# Mutating a nanobody against Spith_1087

The target was the UPF0102 protein Spith_1087, from Spirochaetaceae.

Target sequence: MNRRAQGARGEEQAVSYLLAEGYRILERNFTGSAGEVDIIAVRGRTLVFVEVKSWKGFGMSDLEYALSPRKKERIVRTAREFLLRGGFDEERFDIRFDVVFIGRSGEVRHIPAAFDGTEDGTDCSGD

Starting nanobody, numbered sequentially along the chain: DVQLQASGGGSVQAGGSLRLSCVASQNSISNYVLGWYRQVPGSQRERVALIVDDLTTYAGSVEGRFTISRDNAKNSIYLQMNNLKPEDSAVYYCRALSRYDYWGQGTQVTVSS

All structures and binding outcomes here come from computation, not experiment.

## Mutant 1

T57S/L97F/R99G came out far behind the starting template in the prediction. In CDR2, Thr57 had hydrogen-bonded to the backbone of target Gly86 and rested against Phe88. In CDR3, Leu97 had covered target Ile25 and Leu26, while Arg99 had reached Ser16, Leu19 and Arg28. With all three altered, no reliable binding arrangement emerged.

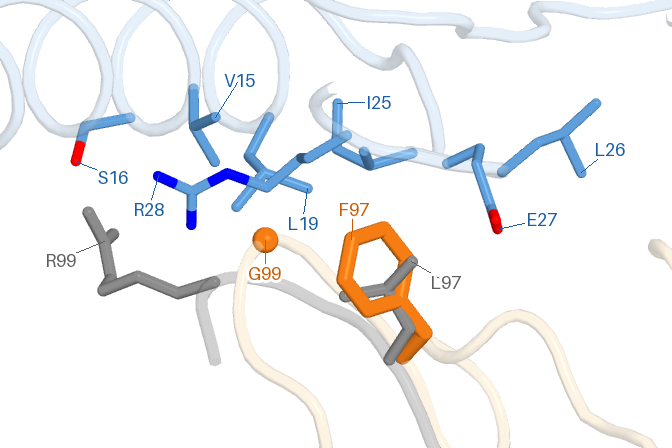
R99G and L97F near target Ser16, Leu19, Ile25 and Leu26, with old side chains gray, new ones orange and target residues blue. Only one of the repeated predictions is pictured each time, with dashes for its possible hydrogen bonds; the discussion ignores those that don't recur across predictions.

## Mutant 2

L55Q/R95Y was predicted to destabilize the complex greatly. Leu55 in CDR2 had lain against target Phe93, and Arg95 in CDR3 had formed a salt bridge with target Glu27. Glutamine is less hydrophobic and tyrosine lacks the charge, so either might explain why the nanobody could not be placed with confidence.

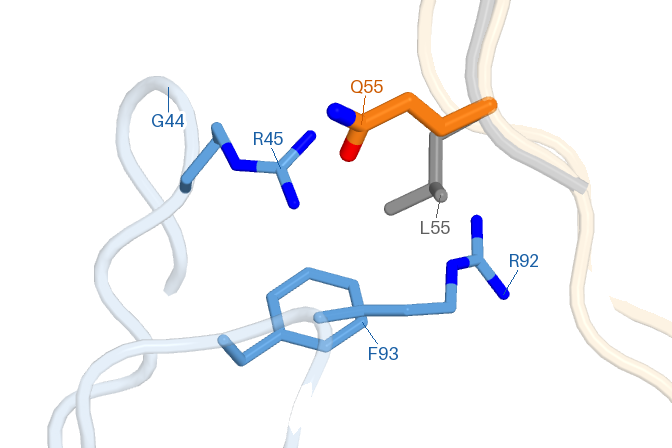
L55Q laid onto the template's pose, near target Arg45, Arg92 and Phe93.

## Mutant 3

The prediction put V33F/L50M well behind. Val33 in CDR1 had touched target Arg24 and Leu26, but phenylalanine kept only Leu26. Methionine preserved CDR2 Leu50's contact with target Phe88. Elsewhere, framework Arg47 lost its hydrogen bond to the target's Phe82 backbone, suggesting that the new shapes shifted the fit.

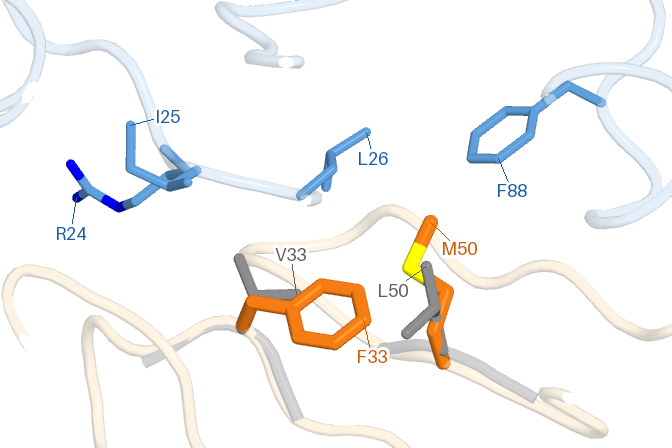
V33F and L50M beside target Arg24, Leu26 and Phe88.

## Mutant 4

D53G/T56K/T57S, all in CDR2, trailed badly in the prediction, with no dependable pose. Glycine removed Asp53's salt bridge to target Arg24, and serine lacked the methyl group Thr57 could offer target Phe88. Thr56 had only grazed target Arg92, which a lysine might repel.

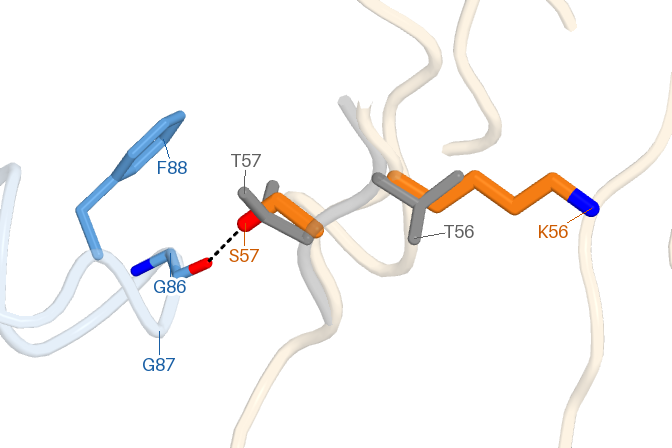
T57S and T56K near target Gly86, Gly87 and Phe88.

## Mutant 5

A large predicted destabilization followed R95S/L97P, and the binding geometry became uncertain. Serine could not replace Arg95's charge pairing with target Glu27. Proline, which constrains the backbone, may also have distorted CDR3 where Leu97 had met the target's strand at Ile25 and Leu26.

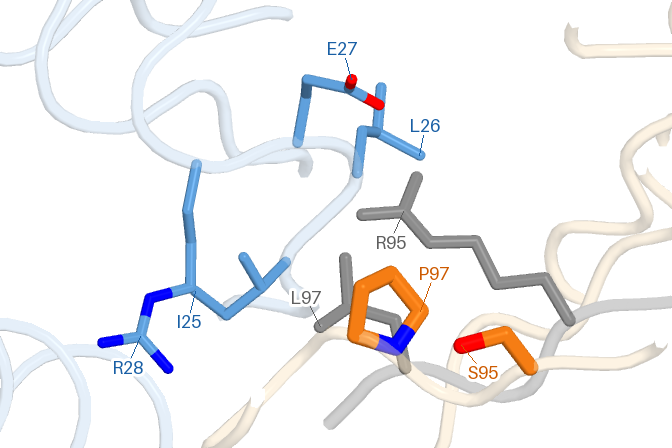
L97P and R95S along target Ile25 to Arg28.

## Mutant 6

V33Y/T56I/T57S also finished far behind in the prediction, without a credible pose. Tyrosine may have been too large for Val33's place against target Arg24 and Leu26. However, Thr57's contacts with target Gly86 and Phe88 were at stake too, as was the peripheral Thr56.

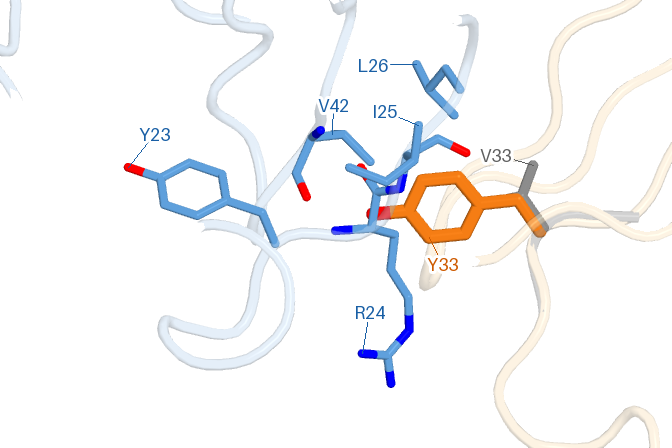
V33Y laid onto the template's pose, near target Arg24, Leu26 and Val42.

## Mutant 7

T57D/R95H/R99Y was predicted to destabilize the complex severely, leaving no trustworthy arrangement. It put a charge where Thr57 had met target Phe88 and replaced the arginines bonded to target Glu27 and Ser16. Histidine, short and mostly neutral, was probably a poor partner for Glu27.

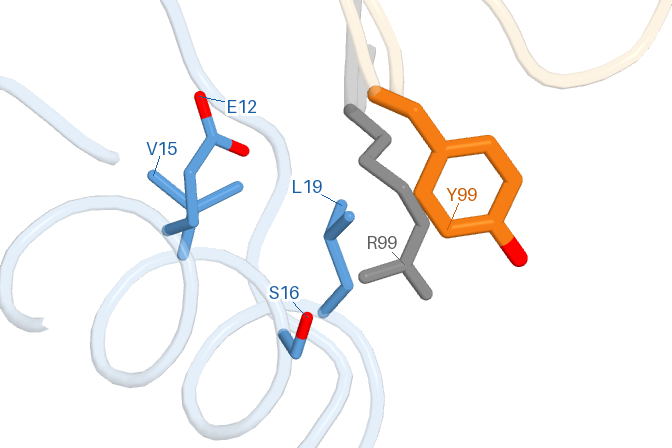
R99Y laid onto the template's pose, facing target Glu12, Val15, Ser16 and Leu19.

## Mutant 8

L50T/Y100K came out behind in the prediction. The shorter threonine lost Leu50's packing on target Phe88 and merely brushed Leu26, while binder Arg47 lost its bond to the target's Phe82 backbone. Neither residue at CDR3 position 100 held a steady contact, making position 50 the likelier cause.

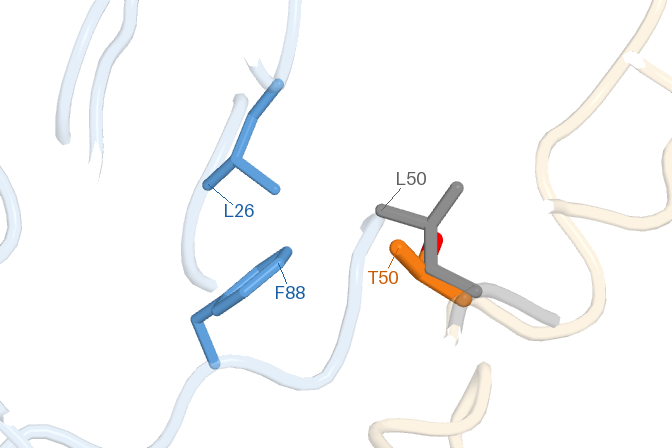
L50T near target Leu26 and Phe88.

## Mutant 9

R99L/Y100G came out ahead in the prediction and became the template. Leu99 gave up arginine's contacts with target Ser16 and Leu19, packed on Val15 instead, and kept the backbone hydrogen bond to Arg28. Binder Leu97 gained contact with target Glu27, while position 100 still had no steady partner. Leucine plausibly suited the nonpolar part of this target helix, though glycine could have helped by relaxing the loop.

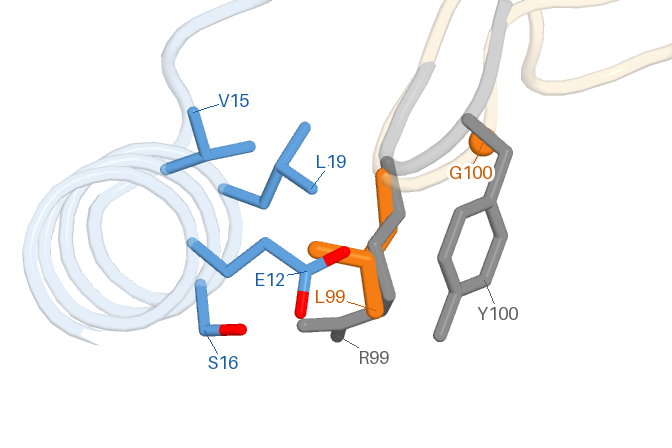
R99L and Y100G beside target Glu12, Val15, Ser16 and Leu19.

## Mutant 10

Against the new template, Y32I/A59V/L97F fell far behind in the prediction and had no reliable pose. Tyr32 in CDR1 had only skimmed target Arg24, as had Ala59 in CDR2 with target Arg85 and Gly86. Leu97 had been more engaged, along target Ile25 to Glu27, where a rigid ring may have fitted poorly.

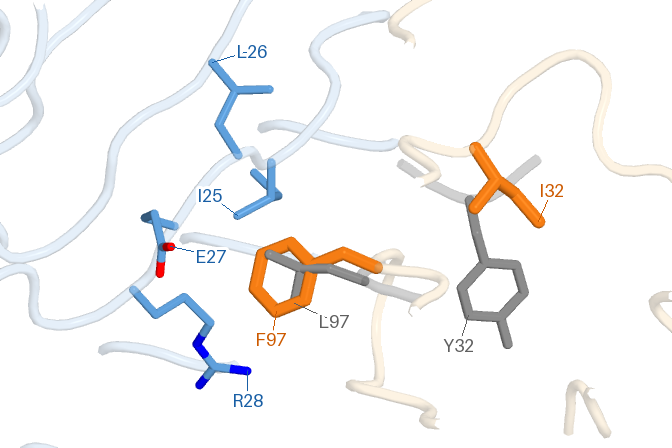
L97F and Y32I near target Ile25 to Arg28.

## Mutant 11

V33Q/Y58H/S98W was predicted to be strongly destabilizing, and its placement was unresolved. Glutamine brought a polar amide to Val33's packing site on target Arg24, Ile25 and Leu26. Tyr58 in CDR2 had lightly touched target Gly86 and Gly87. Ser98 in CDR3 had sat close to target Val15, Leu19 and Ile25, where tryptophan may have been crowded.

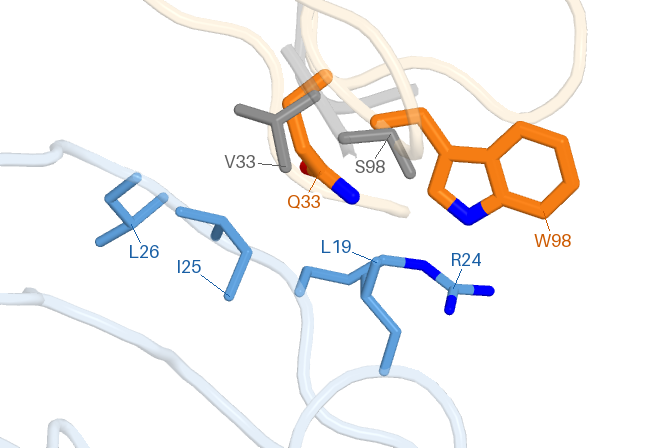
V33Q and S98W near target Leu19, Arg24, Ile25 and Leu26.

## Mutant 12

The prediction left T57V/D101V far behind. Valine resembles threonine without the hydroxyl: it packed on target Gly87 and Phe88 but lost the hydrogen bond to the Gly86 backbone. CDR3 position 101 had no steady contact before or after. Binder Tyr37 and Arg95 gained bonds to target Glu27 and Leu26, respectively, but these apparently did not compensate.

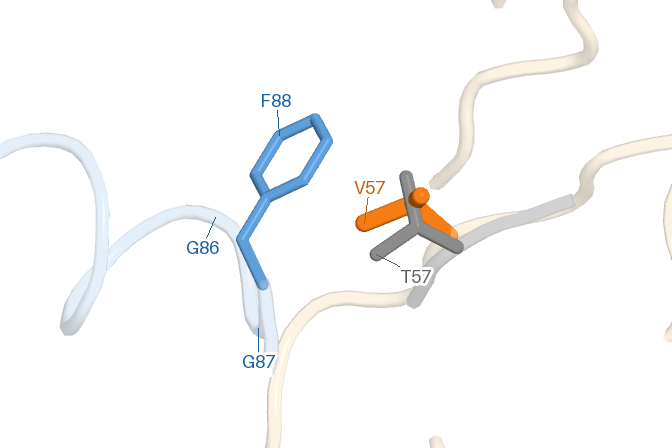
T57V against target Gly86, Gly87 and Phe88.

## Mutant 13

R95L/L99F brought a large predicted destabilization and no convincing pose. Leucine abolished Arg95's salt bridge with target Glu27, while phenylalanine added bulk where Leu99 had met target Val15. The lost charge was a recurring suspect, though not isolated.

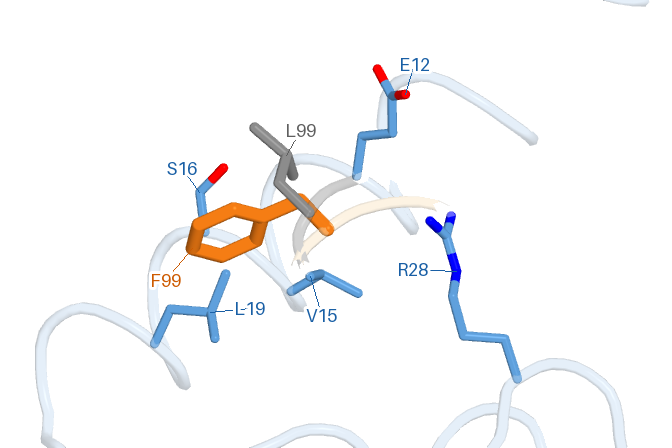
L99F laid onto the template's pose, near target Val15, Leu19 and Arg28.

## Mutant 14

L55M/A59I/G100Y was predicted to stabilize the complex and was carried forward. Methionine retained Leu55's contact with target Phe93. Isoleucine packed against target Arg85, which alanine had hardly reached, probably using the arginine's nonpolar stem. The restored Tyr100 had no steady partner. Elsewhere, binder Arg47 gained a bond to the target's Gly86 backbone and Thr57 packed on target Gly87, although Val33 lost target Ile25.

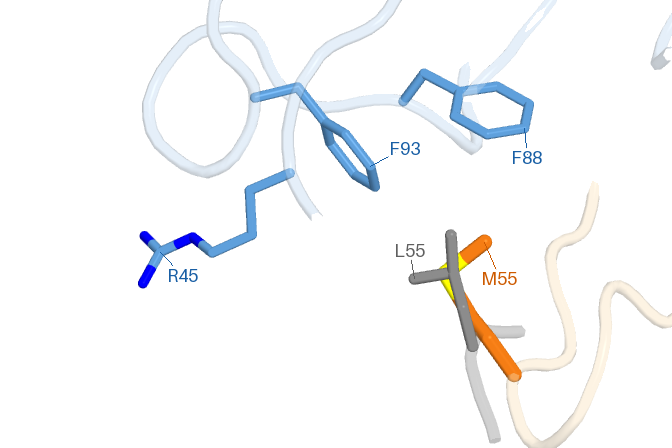
L55M among target Arg45, Phe88 and Phe93.

## Mutant 15

L97I/S98Y/D101V moved ahead in the prediction and became the template. Ile97 kept leucine's contact with target Ile25 and exchanged Glu27 for Arg28. Tyr98 packed on target Leu19, which serine had only brushed, and Val101 grazed target Arg28. Binder Arg95 and Thr57 gained hydrogen bonds to the target backbone at Leu26 and Gly87, respectively. The gain may have reflected a better-seated CDR3 as a whole.

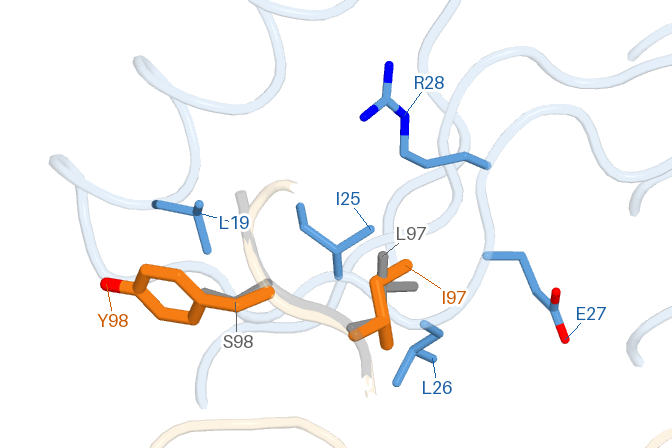
L97I and S98Y beside target Leu19, Ile25 and Arg28.

## Mutant 16

V33W/V52E/R95L came out far behind in the prediction, in a different pose. Val33, Val52 in CDR2 and Arg95 had held the target's strand between Arg24 and Glu27. Now Trp33 lay near target Trp55 and Phe101, and Leu95 on target Pro112. Glu52 bonded to target Ser61 but sat close to the like charge of Asp62. Changes in bulk and charge had presumably spoiled the original fit.

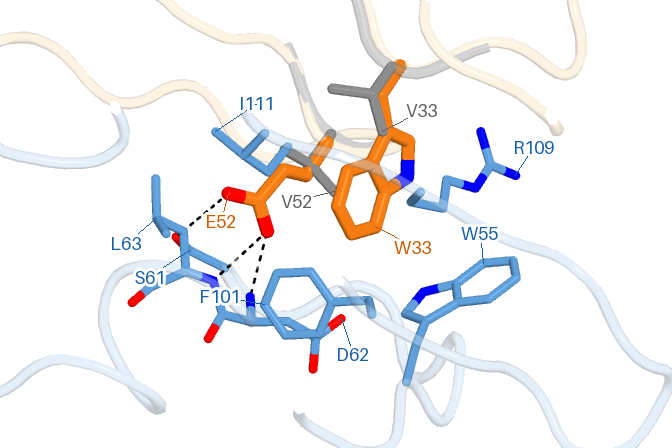
V52E and V33W near target Trp55, Ser61, Asp62 and Phe101, with the old binder laid onto the new pose.

## Mutant 17

D53L/I59T/R95Y was predicted to destabilize the complex substantially. Leu53 lost the salt bridge to target Arg24. Tyr95 lost the one to target Glu27, despite keeping a hydrogen bond to the Leu26 backbone. Thr59 traded packing on target Arg85 for a bond to its backbone. Neutral hydrogen bonds seemed unable to replace two charge pairs.

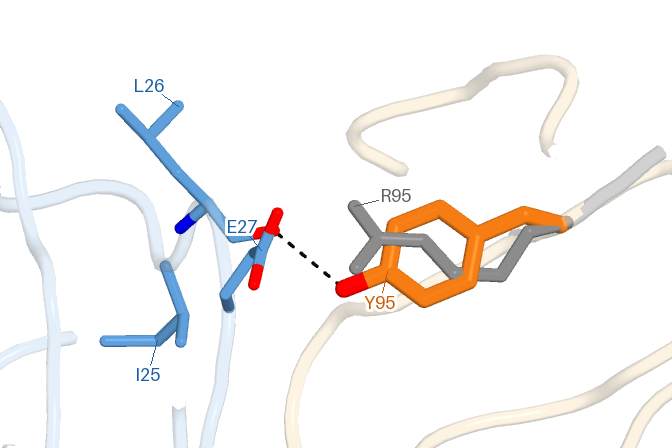
R95Y beside target Ile25, Leu26 and Glu27.

## Mutant 18

In the prediction, L50K/Y58F/Y98F ended up far behind, with no dependable pose. Tyr58 had bonded to target Gly87 through its backbone and Tyr98 had packed on target Leu19, roles phenylalanine could in principle fill. A charge replacing Leu50 against target Phe88 was therefore the more plausible cause.

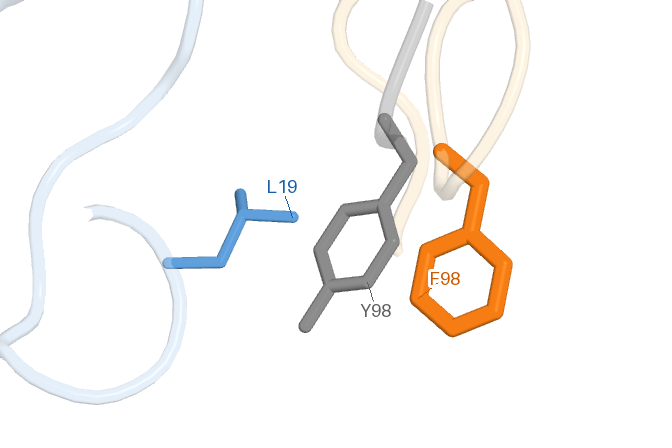
Y98F laid onto the template's pose, beside target Leu19.

## What the target wants from a binder

The best design was mutant 15, far ahead of the start in the prediction and with a confidently modelled interface. It carried L55M/A59I/L97I/S98Y/R99L/D101V.

Final sequence: DVQLQASGGGSVQAGGSLRLSCVASQNSISNYVLGWYRQVPGSQRERVALIVDDMTTYIGSVEGRFTISRDNAKNSIYLQMNNLKPEDSAVYYCRAIYLYVYWGQGTQVTVSS

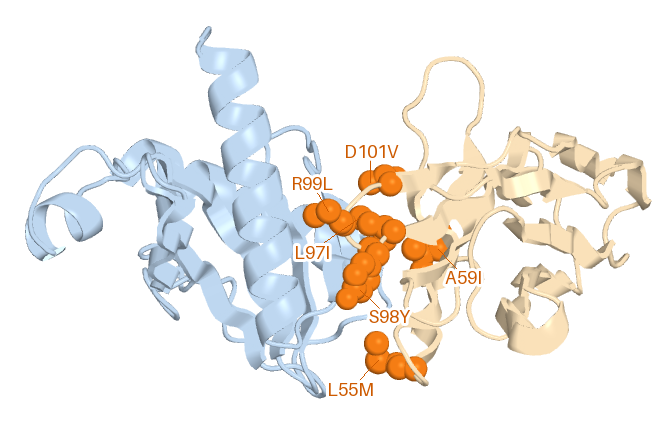
The final complex, with the target pale blue, the binder pale orange and side chains differing from the start as orange spheres.

The predictions favored complementary charges along the target's strand: binder Asp53 opposite Arg24, and binder Arg95, supported by Tyr37, opposite Glu27. Compact nonpolar side chains at binder positions 33, 52 and 97 covered the same strand.

Around the target's Gly86 to Phe93 loop, they favored Leu50 against Phe88, methionine or leucine at 55 against Phe93, and Thr57, which combined packing with a hydrogen bond to the backbone. Target Arg85 took packing from binder Ile59 and a salt bridge from framework Glu46, while binder Arg47 bonded to the nearby target backbone. On the target helix from Glu12 to Leu19, binder Tyr98 and Leu99 supplied hydrophobic cover, and Tyr100 ultimately hydrogen-bonded to Glu12.

The predictions argued against removing either strand salt bridge, replacing Leu50 or Thr57, enlarging Val33, or putting phenylalanine or proline at 97. Because mutations always came in groups, these preferences remained inferences rather than isolated effects.